Scientist: What surface does the binder cover on this target, a bacterial GNAT-family acetyltransferase?

Colleague: A mostly helical patch with adjoining loops, mixing hydrophobic, polar and charged side chains. All the structures and binding effects we discuss are computed, not measured.

Scientist: Here is the target: MNIKLSTRRNLTLNNILPLYRANEWSAADKPDVLLSALTNSHSLITAWDGDNLVGLGNAISDGHLGVYYPHLLVHPSYQGRGIGYMIMNKMQEIYGGFHMQMLTADGKAIAFYKKIGFERAGQTEPMWIYSGGEH

And the starting nanobody, numbered sequentially along its chain: DVQLQESGGGLVQAGGSLRLSCAASGSVSSFYLMGWWRQAPGKEREFVARIMSDGSTALADSVKGRFTISIDSAENTLALQMNRLKPEDTAVYYCFATSEDEYWGQGTQVTVSS

The predicted pose of the binder on its target:
Amino acid sequence: MNIKLSTRRNLTLNNILPLYRANEWSAADKPDVLLSALTNSHSLITAWDGDNLVGLGNAISDGHLGVYYPHLLVHPSYQGRGIGYMIMNKMQEIYGGFHMQMLTADGKAIAFYKKIGFERAGQTEPMWIYSGGEH
Amino acid sequence: DVQLQESGGGLVQAGGSLRLSCAASGSVSSFYLMGWWRQAPGKEREFVARIMSDGSTALADSVKGRFTISIDSAENTLALQMNRLKPEDTAVYYCFATSEDEYWGQGTQVTVSS
């Protein structure tokens, strides 16, 4: 597998929209907002097969105590090949020592994150005001 | 195809120690992540510990402070040092590794008597 990771922020809409649309994520419905959100992240890790963006993950953080992982996605044709683990490996280099790493997950993503060591937050309940579409 | 083989299980009294090893047919440096899961009778398989390729580790809350995970690159093995064992640690322990595919060992029985 010739997948290469990058931390560069020089993404274009032509890079990201095929990835988001193939995964049917509603964030693709607001392309300029999506691009701004990704490029302004505390960390942005992208996965490439040649010139094709096949995966990405981003992180929001104060840089010291906590991190939240809003997006981790891999093109459906590239899923099941460990790309998510490659991306989260890079994230652990940065955030593995932080007091708190948080995310939300559904479906088979729950099992993936459990293999990395994420678990339910005990008796703590996440709280949100949610205005997005369905995933 | 990668083969994972666990060893080091057995019977031990509560408070005792065991060291599990997992030998891989490929280089341990080729995996993104290696780890240990366990399954007690009648329970779902549960996460115990993992080590990433950068050396970072995570352990389940139930074993923090008692278990240590490590890679021995010279022996090409993953290890789990289990100290202060409790009867609730009784389970079949499975080695797990990921690269392009996910690989599981066949498991080794750990039994902790009270």

The first swap is D54P, in CDR2, where the binder's Asp54 rests against the target's Glu93. Does it improve or worsen predicted binding?

Colleague: Improves it greatly, so this variant becomes the incumbent, our best so far. Proline still touches Glu93, and removing the repulsion between like charges is the likely benefit. The binder's Ser53 now bonds to the target's Asn89 through backbone, while its Met52 leaves the target's Ile116.

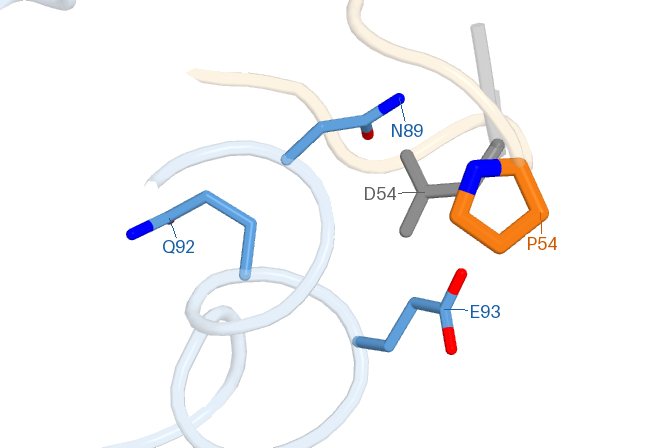
D54P near target Asn89, Gln92 and Glu93, with the old side chain gray, the new one orange and target residues blue. The close-ups each come from a single predicted structure, whose polar contacts are dashed; a bond that most other predictions lack is treated as absent in the text.

Scientist: Next is M52S/T98L/E102M. Met52 lies against the target's Met88 and Asn89. In CDR3, Thr98 touches target Tyr85, while Glu102 hydrogen-bonds to it and forms a salt bridge with target Lys115. Is this variant predicted to bind worse than the incumbent?

Colleague: Yes, far worse, with no reliable binding position. Losing the salt bridge or methionine's bulk could matter, but the swaps can't be judged separately.

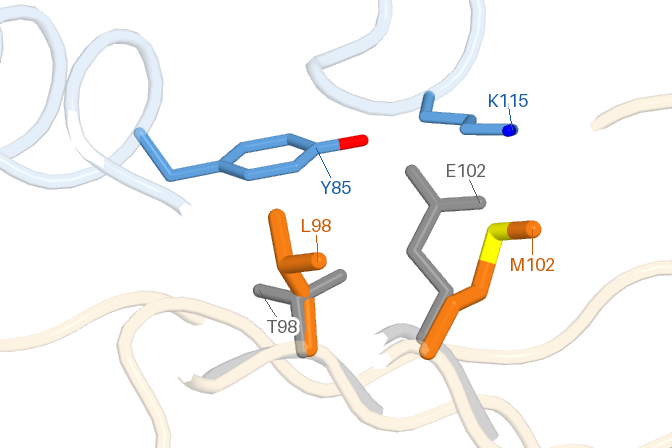
E102M and T98L near target Tyr85 and Lys115, with the variant overlaid on the earlier design's pose.

Scientist: Tell me what M52L alone, replacing that methionine beside target Met88 and Asn89, does to predicted affinity.

Colleague: Lowers it sharply. Leucine keeps Asn89 and meets target Gln92, but loses Met88. Its shorter, branched chain may fit less well in this particular arrangement.

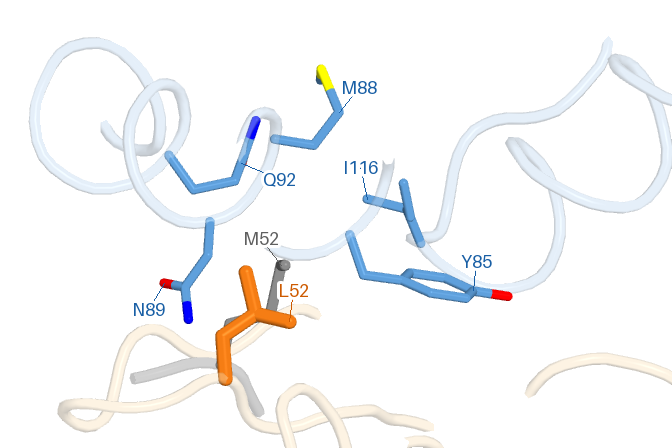
M52L with target Tyr85, Met88, Asn89, Gln92 and Ile116.

Scientist: Now L33I/S56T/T98E. Leu33, in CDR1, contacts the target's Tyr85 and Ile116; Ser56, in CDR2, only grazes its Gln92 and Gly96; Thr98 touches its Tyr85. Is modelled binding improved or worsened?

Colleague: Improved, and all three swaps carry forward. Ile33 adds contact with target Lys115. Thr56 hydrogen-bonds to target Asn89 through side chain and backbone, and nestles against Gln92 and Glu93. Glu98 hydrogen-bonds to Tyr85 and pairs with Lys115's positive charge. These gains presumably outweigh losses such as binder Arg50's bond to Gln92, though no single swap can take the credit.

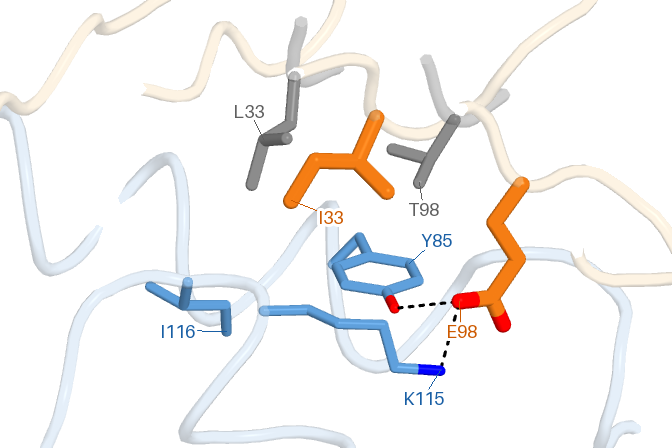
L33I and T98E with target Tyr85, Lys115 and Ile116.

Scientist: In Y32W/E98I, CDR1's Tyr32 starts out against target Arg81, Gly82 and Tyr85, and Glu98 has those bonds to Tyr85 and Lys115. Is the variant expected to be worse than the incumbent?

Colleague: Yes, much worse. Trp32 keeps Gly82 but trades Arg81 and Tyr85 for target Met86. Ile98 touches both former partners without being able to form a hydrogen bond or salt bridge. Either the bulkier ring or the lost polar chemistry could be responsible.

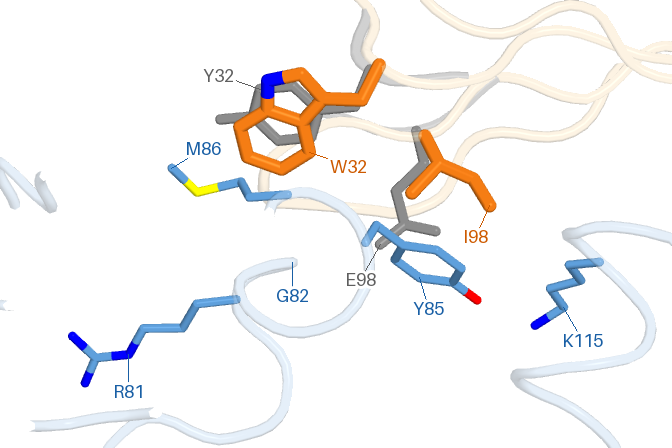
Y32W and E98I with target Arg81, Gly82, Tyr85, Met86 and Lys115, the old binder overlaid on the new pose.

Scientist: What does M52L/P54G do to computed affinity? Met52 now contacts target Tyr85, Asn89 and Ile116, and Pro54 has a backbone hydrogen bond to Asn89.

Colleague: Raises it, giving a new incumbent. Leu52 keeps Tyr85 and Asn89, Gly54 keeps the backbone bond, and binder Arg50 regains target Gln92, although Leu52 and Ile33 both lack contact with Ile116. Leucine alone hurt earlier, so context seems to matter: glycine's flexibility, or the swaps adopted since, may let the loop accommodate it.

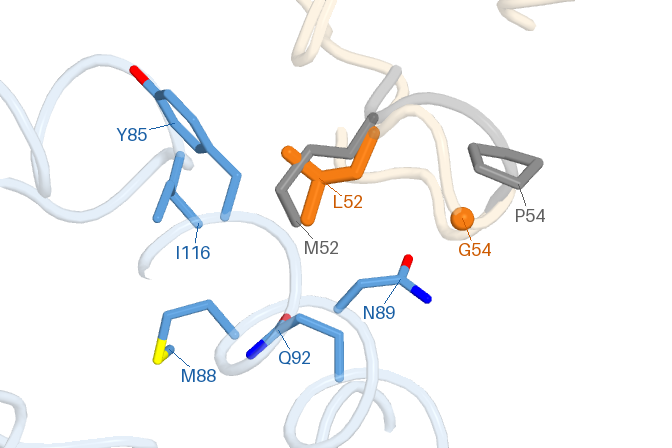
M52L and P54G with target Tyr85, Met88, Asn89, Gln92 and Ile116.

Scientist: Ile33 sits against the target's Tyr85 and Lys115. Does I33E improve or worsen predicted binding?

Colleague: Worsens it badly, leaving no dependable pose. Despite the nearby lysine, burying a charge where a hydrophobic side chain met the tyrosine ring is probably costly.

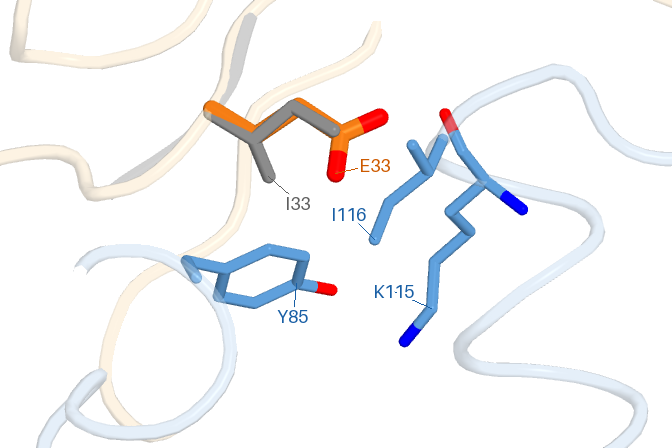
I33E near target Tyr85, Lys115 and Ile116, with the variant overlaid on the earlier design's pose.

Scientist: Then R50K/L52I, both in CDR2. Arg50 hydrogen-bonds to target Gln92 and the backbone of Ile116, which it also leans on; Leu52 touches target Tyr85 and Asn89. Is this predicted to be worse than the incumbent?

Colleague: Yes, far worse, and its placement is uncertain. Lysine keeps the charge but lacks arginine's broad hydrogen-bonding group, while isoleucine branches closer to the backbone than leucine. Either might spoil the fit.

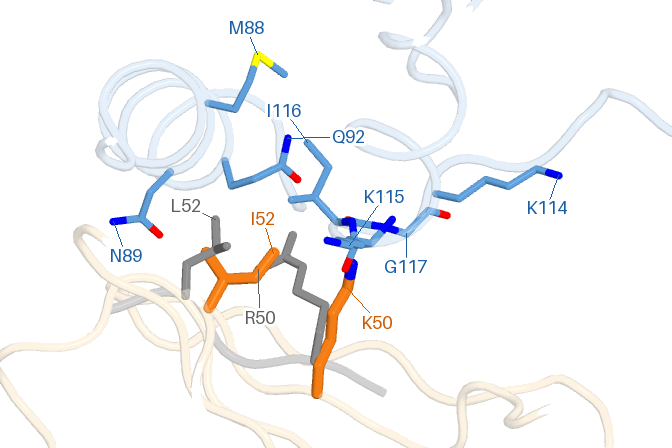
R50K and L52I with target Met88, Asn89, Gln92, Lys114, Lys115, Ile116 and Gly117.

Scientist: In the incumbent, Tyr32 hydrogen-bonds to the backbone of target Arg81 and covers Arg81, Gly82 and Tyr85. Tell me what Y32K does to expected affinity.

Colleague: Lowers it. Lysine retains Gly82 and Tyr85 but loses Arg81, and binder Gly54's bond to target Asn89 disappears. A flexible, positive chain is probably a poor substitute for a flat ring beside an arginine.

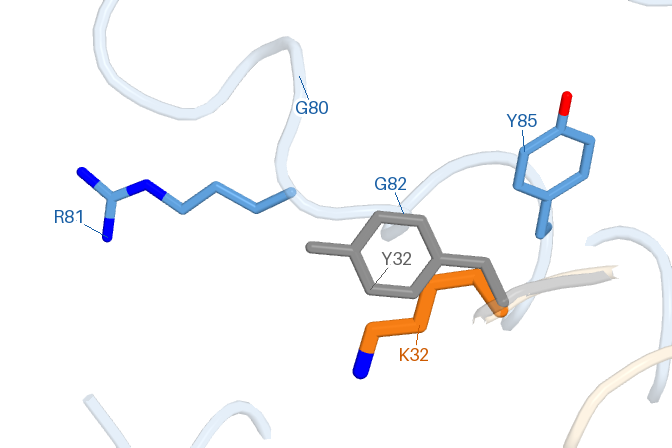
Y32K with target Gly80, Arg81, Gly82 and Tyr85.

Scientist: Thr56 bonds to target Asn89 through side chain and backbone, and touches Gln92 and Glu93. Does T56N help or hurt modelled binding?

Colleague: It hurts. Asparagine keeps only the backbone bond and the Gln92 contact. Binder Arg50 also loses its bond to Gln92, and Gly54 its bond to Asn89. Threonine's compact shape and hydroxyl seem better matched to this spot.

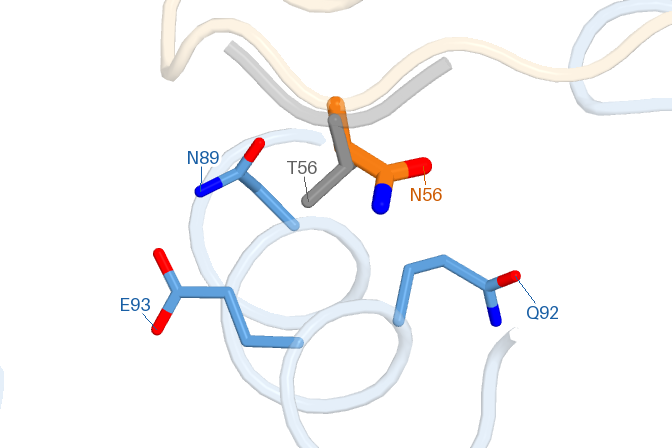
T56N with target Asn89, Gln92 and Glu93.

Scientist: Gly54 has its backbone bond to the target's Asn89. Is the G54K variant predicted to be worse than the incumbent?

Colleague: Yes, it is worse. Lysine touches Asn89, but the hydrogen bond is gone. Proline also made that bond, so the backbone shape each residue permits may matter more than size alone.

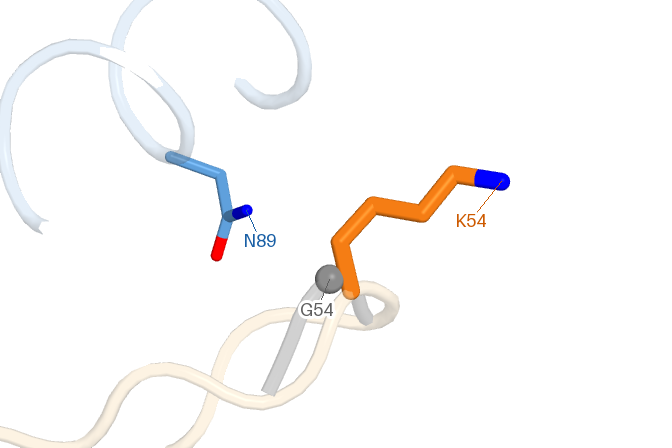
G54K beside target Asn89.

Scientist: What does Y32F do to computed affinity, given Tyr32's bond to the target's Arg81 backbone and its contacts with Arg81, Gly82 and Tyr85?

Colleague: Leaves it about unchanged, and the incumbent keeps tyrosine. Phenylalanine loses the hydrogen bond but touches the same residues, suggesting that the ring matters more than the hydroxyl.

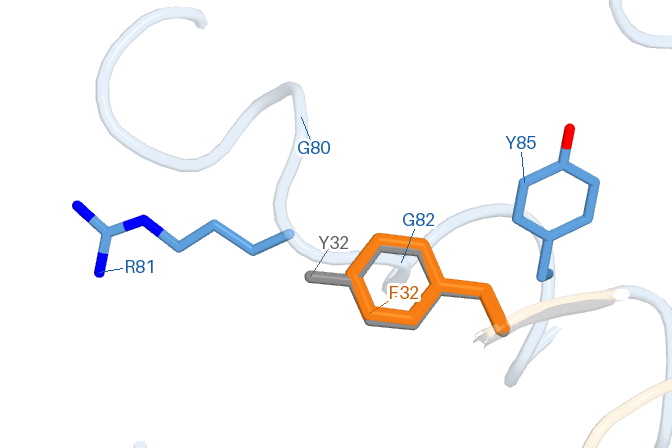
Y32F with target Gly80, Arg81, Gly82 and Tyr85.

Scientist: Next, I33V/G54S. Ile33 contacts target Tyr85 and Lys115, and Gly54 bonds through backbone to target Asn89. Does predicted binding improve or worsen?

Colleague: It worsens considerably. The smaller valine loses Lys115. Serine makes a side-chain bond to Asn89, but the backbone bond vanishes, as do binder Thr56's bonds to Asn89 and Leu52's contact with Tyr85. Framework Asp61 also approaches the target's like-charged Glu119. The interface appears to shift, and either swap could be the cause.

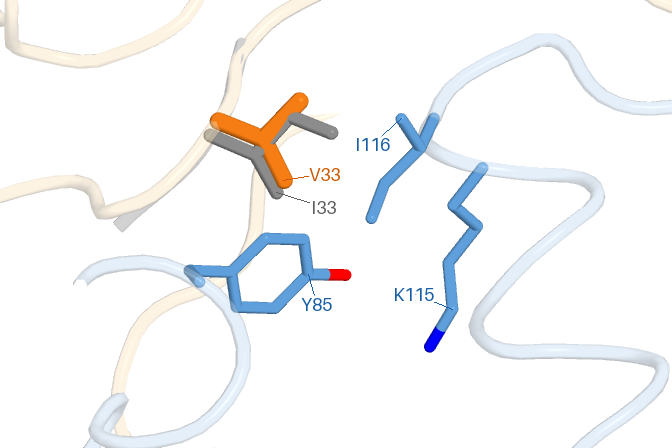
I33V with target Tyr85, Lys115 and Ile116.

Scientist: Consider T56S/E98L/E102S. Thr56 bonds to target Asn89, Glu98 bonds to target Tyr85, and both glutamates form salt bridges with target Lys115. Is it expected to bind worse than the incumbent?

Colleague: Yes, far worse, with no trustworthy pose. Stripping Lys115 of its acidic partners is a plausible reason, though losing threonine's methyl group may contribute.

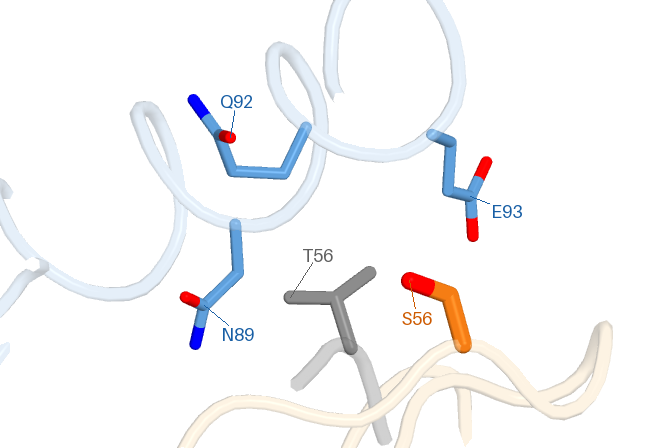
T56S with target Asn89, Gln92 and Glu93.

Scientist: Tell me what Y32M/S99A does to predicted affinity. Tyr32 bonds to target Arg81 and covers Gly82 and Tyr85, while CDR3's Ser99 just brushes target Gly80.

Colleague: Lowers it. Methionine keeps Gly82 and Tyr85 but loses Arg81, and framework Trp37 parts from target Lys114. Alanine stays as peripheral as serine, so the missing ring is the likelier cause, although it isn't isolated here.

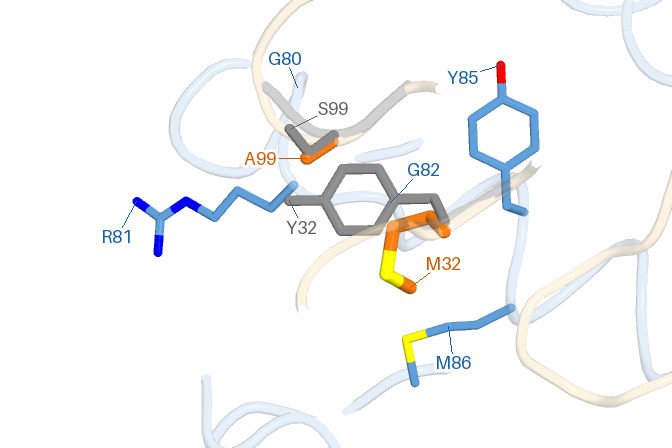
Y32M and S99A with target Gly80, Arg81, Gly82, Tyr85 and Met86.

Scientist: Which design comes out best overall?

Colleague: The one carrying L33I/M52L/D54G/S56T/T98E. It is predicted to bind far better than the start, with a confidently modelled interface.

Its sequence is: DVQLQESGGGLVQAGGSLRLSCAASGSVSSFYIMGWWRQAPGKEREFVARILSGGTTALADSVKGRFTISIDSAENTLALQMNRLKPEDTAVYYCFAESEDEYWGQGTQVTVSS

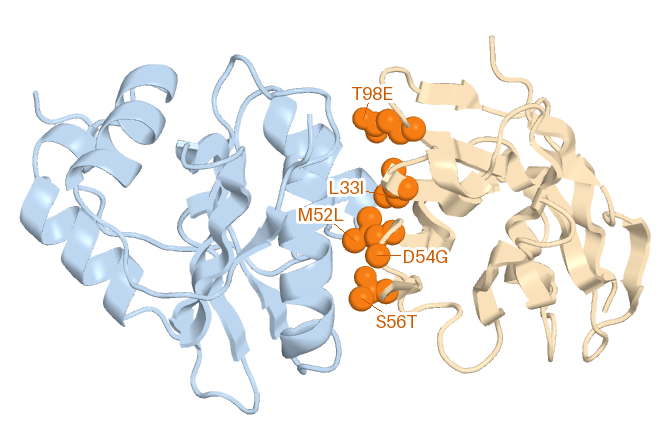
The whole final complex, target pale blue and binder pale orange, with side chains that differ from the start as orange spheres.

Scientist: So what does this target want from a binder?

Colleague: Around the target's Tyr85, the predictions favor a tyrosine or phenylalanine at binder position 32, also reaching Arg81, and hydrophobic packing from Ile33 and Leu52, the latter depending on its surroundings. At the target's Asn89, they favor Gly54's backbone bond and Thr56's hydroxyl. The best design also offers Glu98 and Glu102 to target Lys115, spans target Gln92 and Ile116 with Arg50, and lays Trp37, Phe47 and Phe96 over target residues 114 to 117, though those aromatics are never varied.

The predictions argue against aspartate at binder position 54 beside target Glu93, glutamate at 33, lysine at 32 or 54, and asparagine at 56. Variants that remove the CDR3 glutamates or Arg50 also fare poorly, though always alongside other swaps.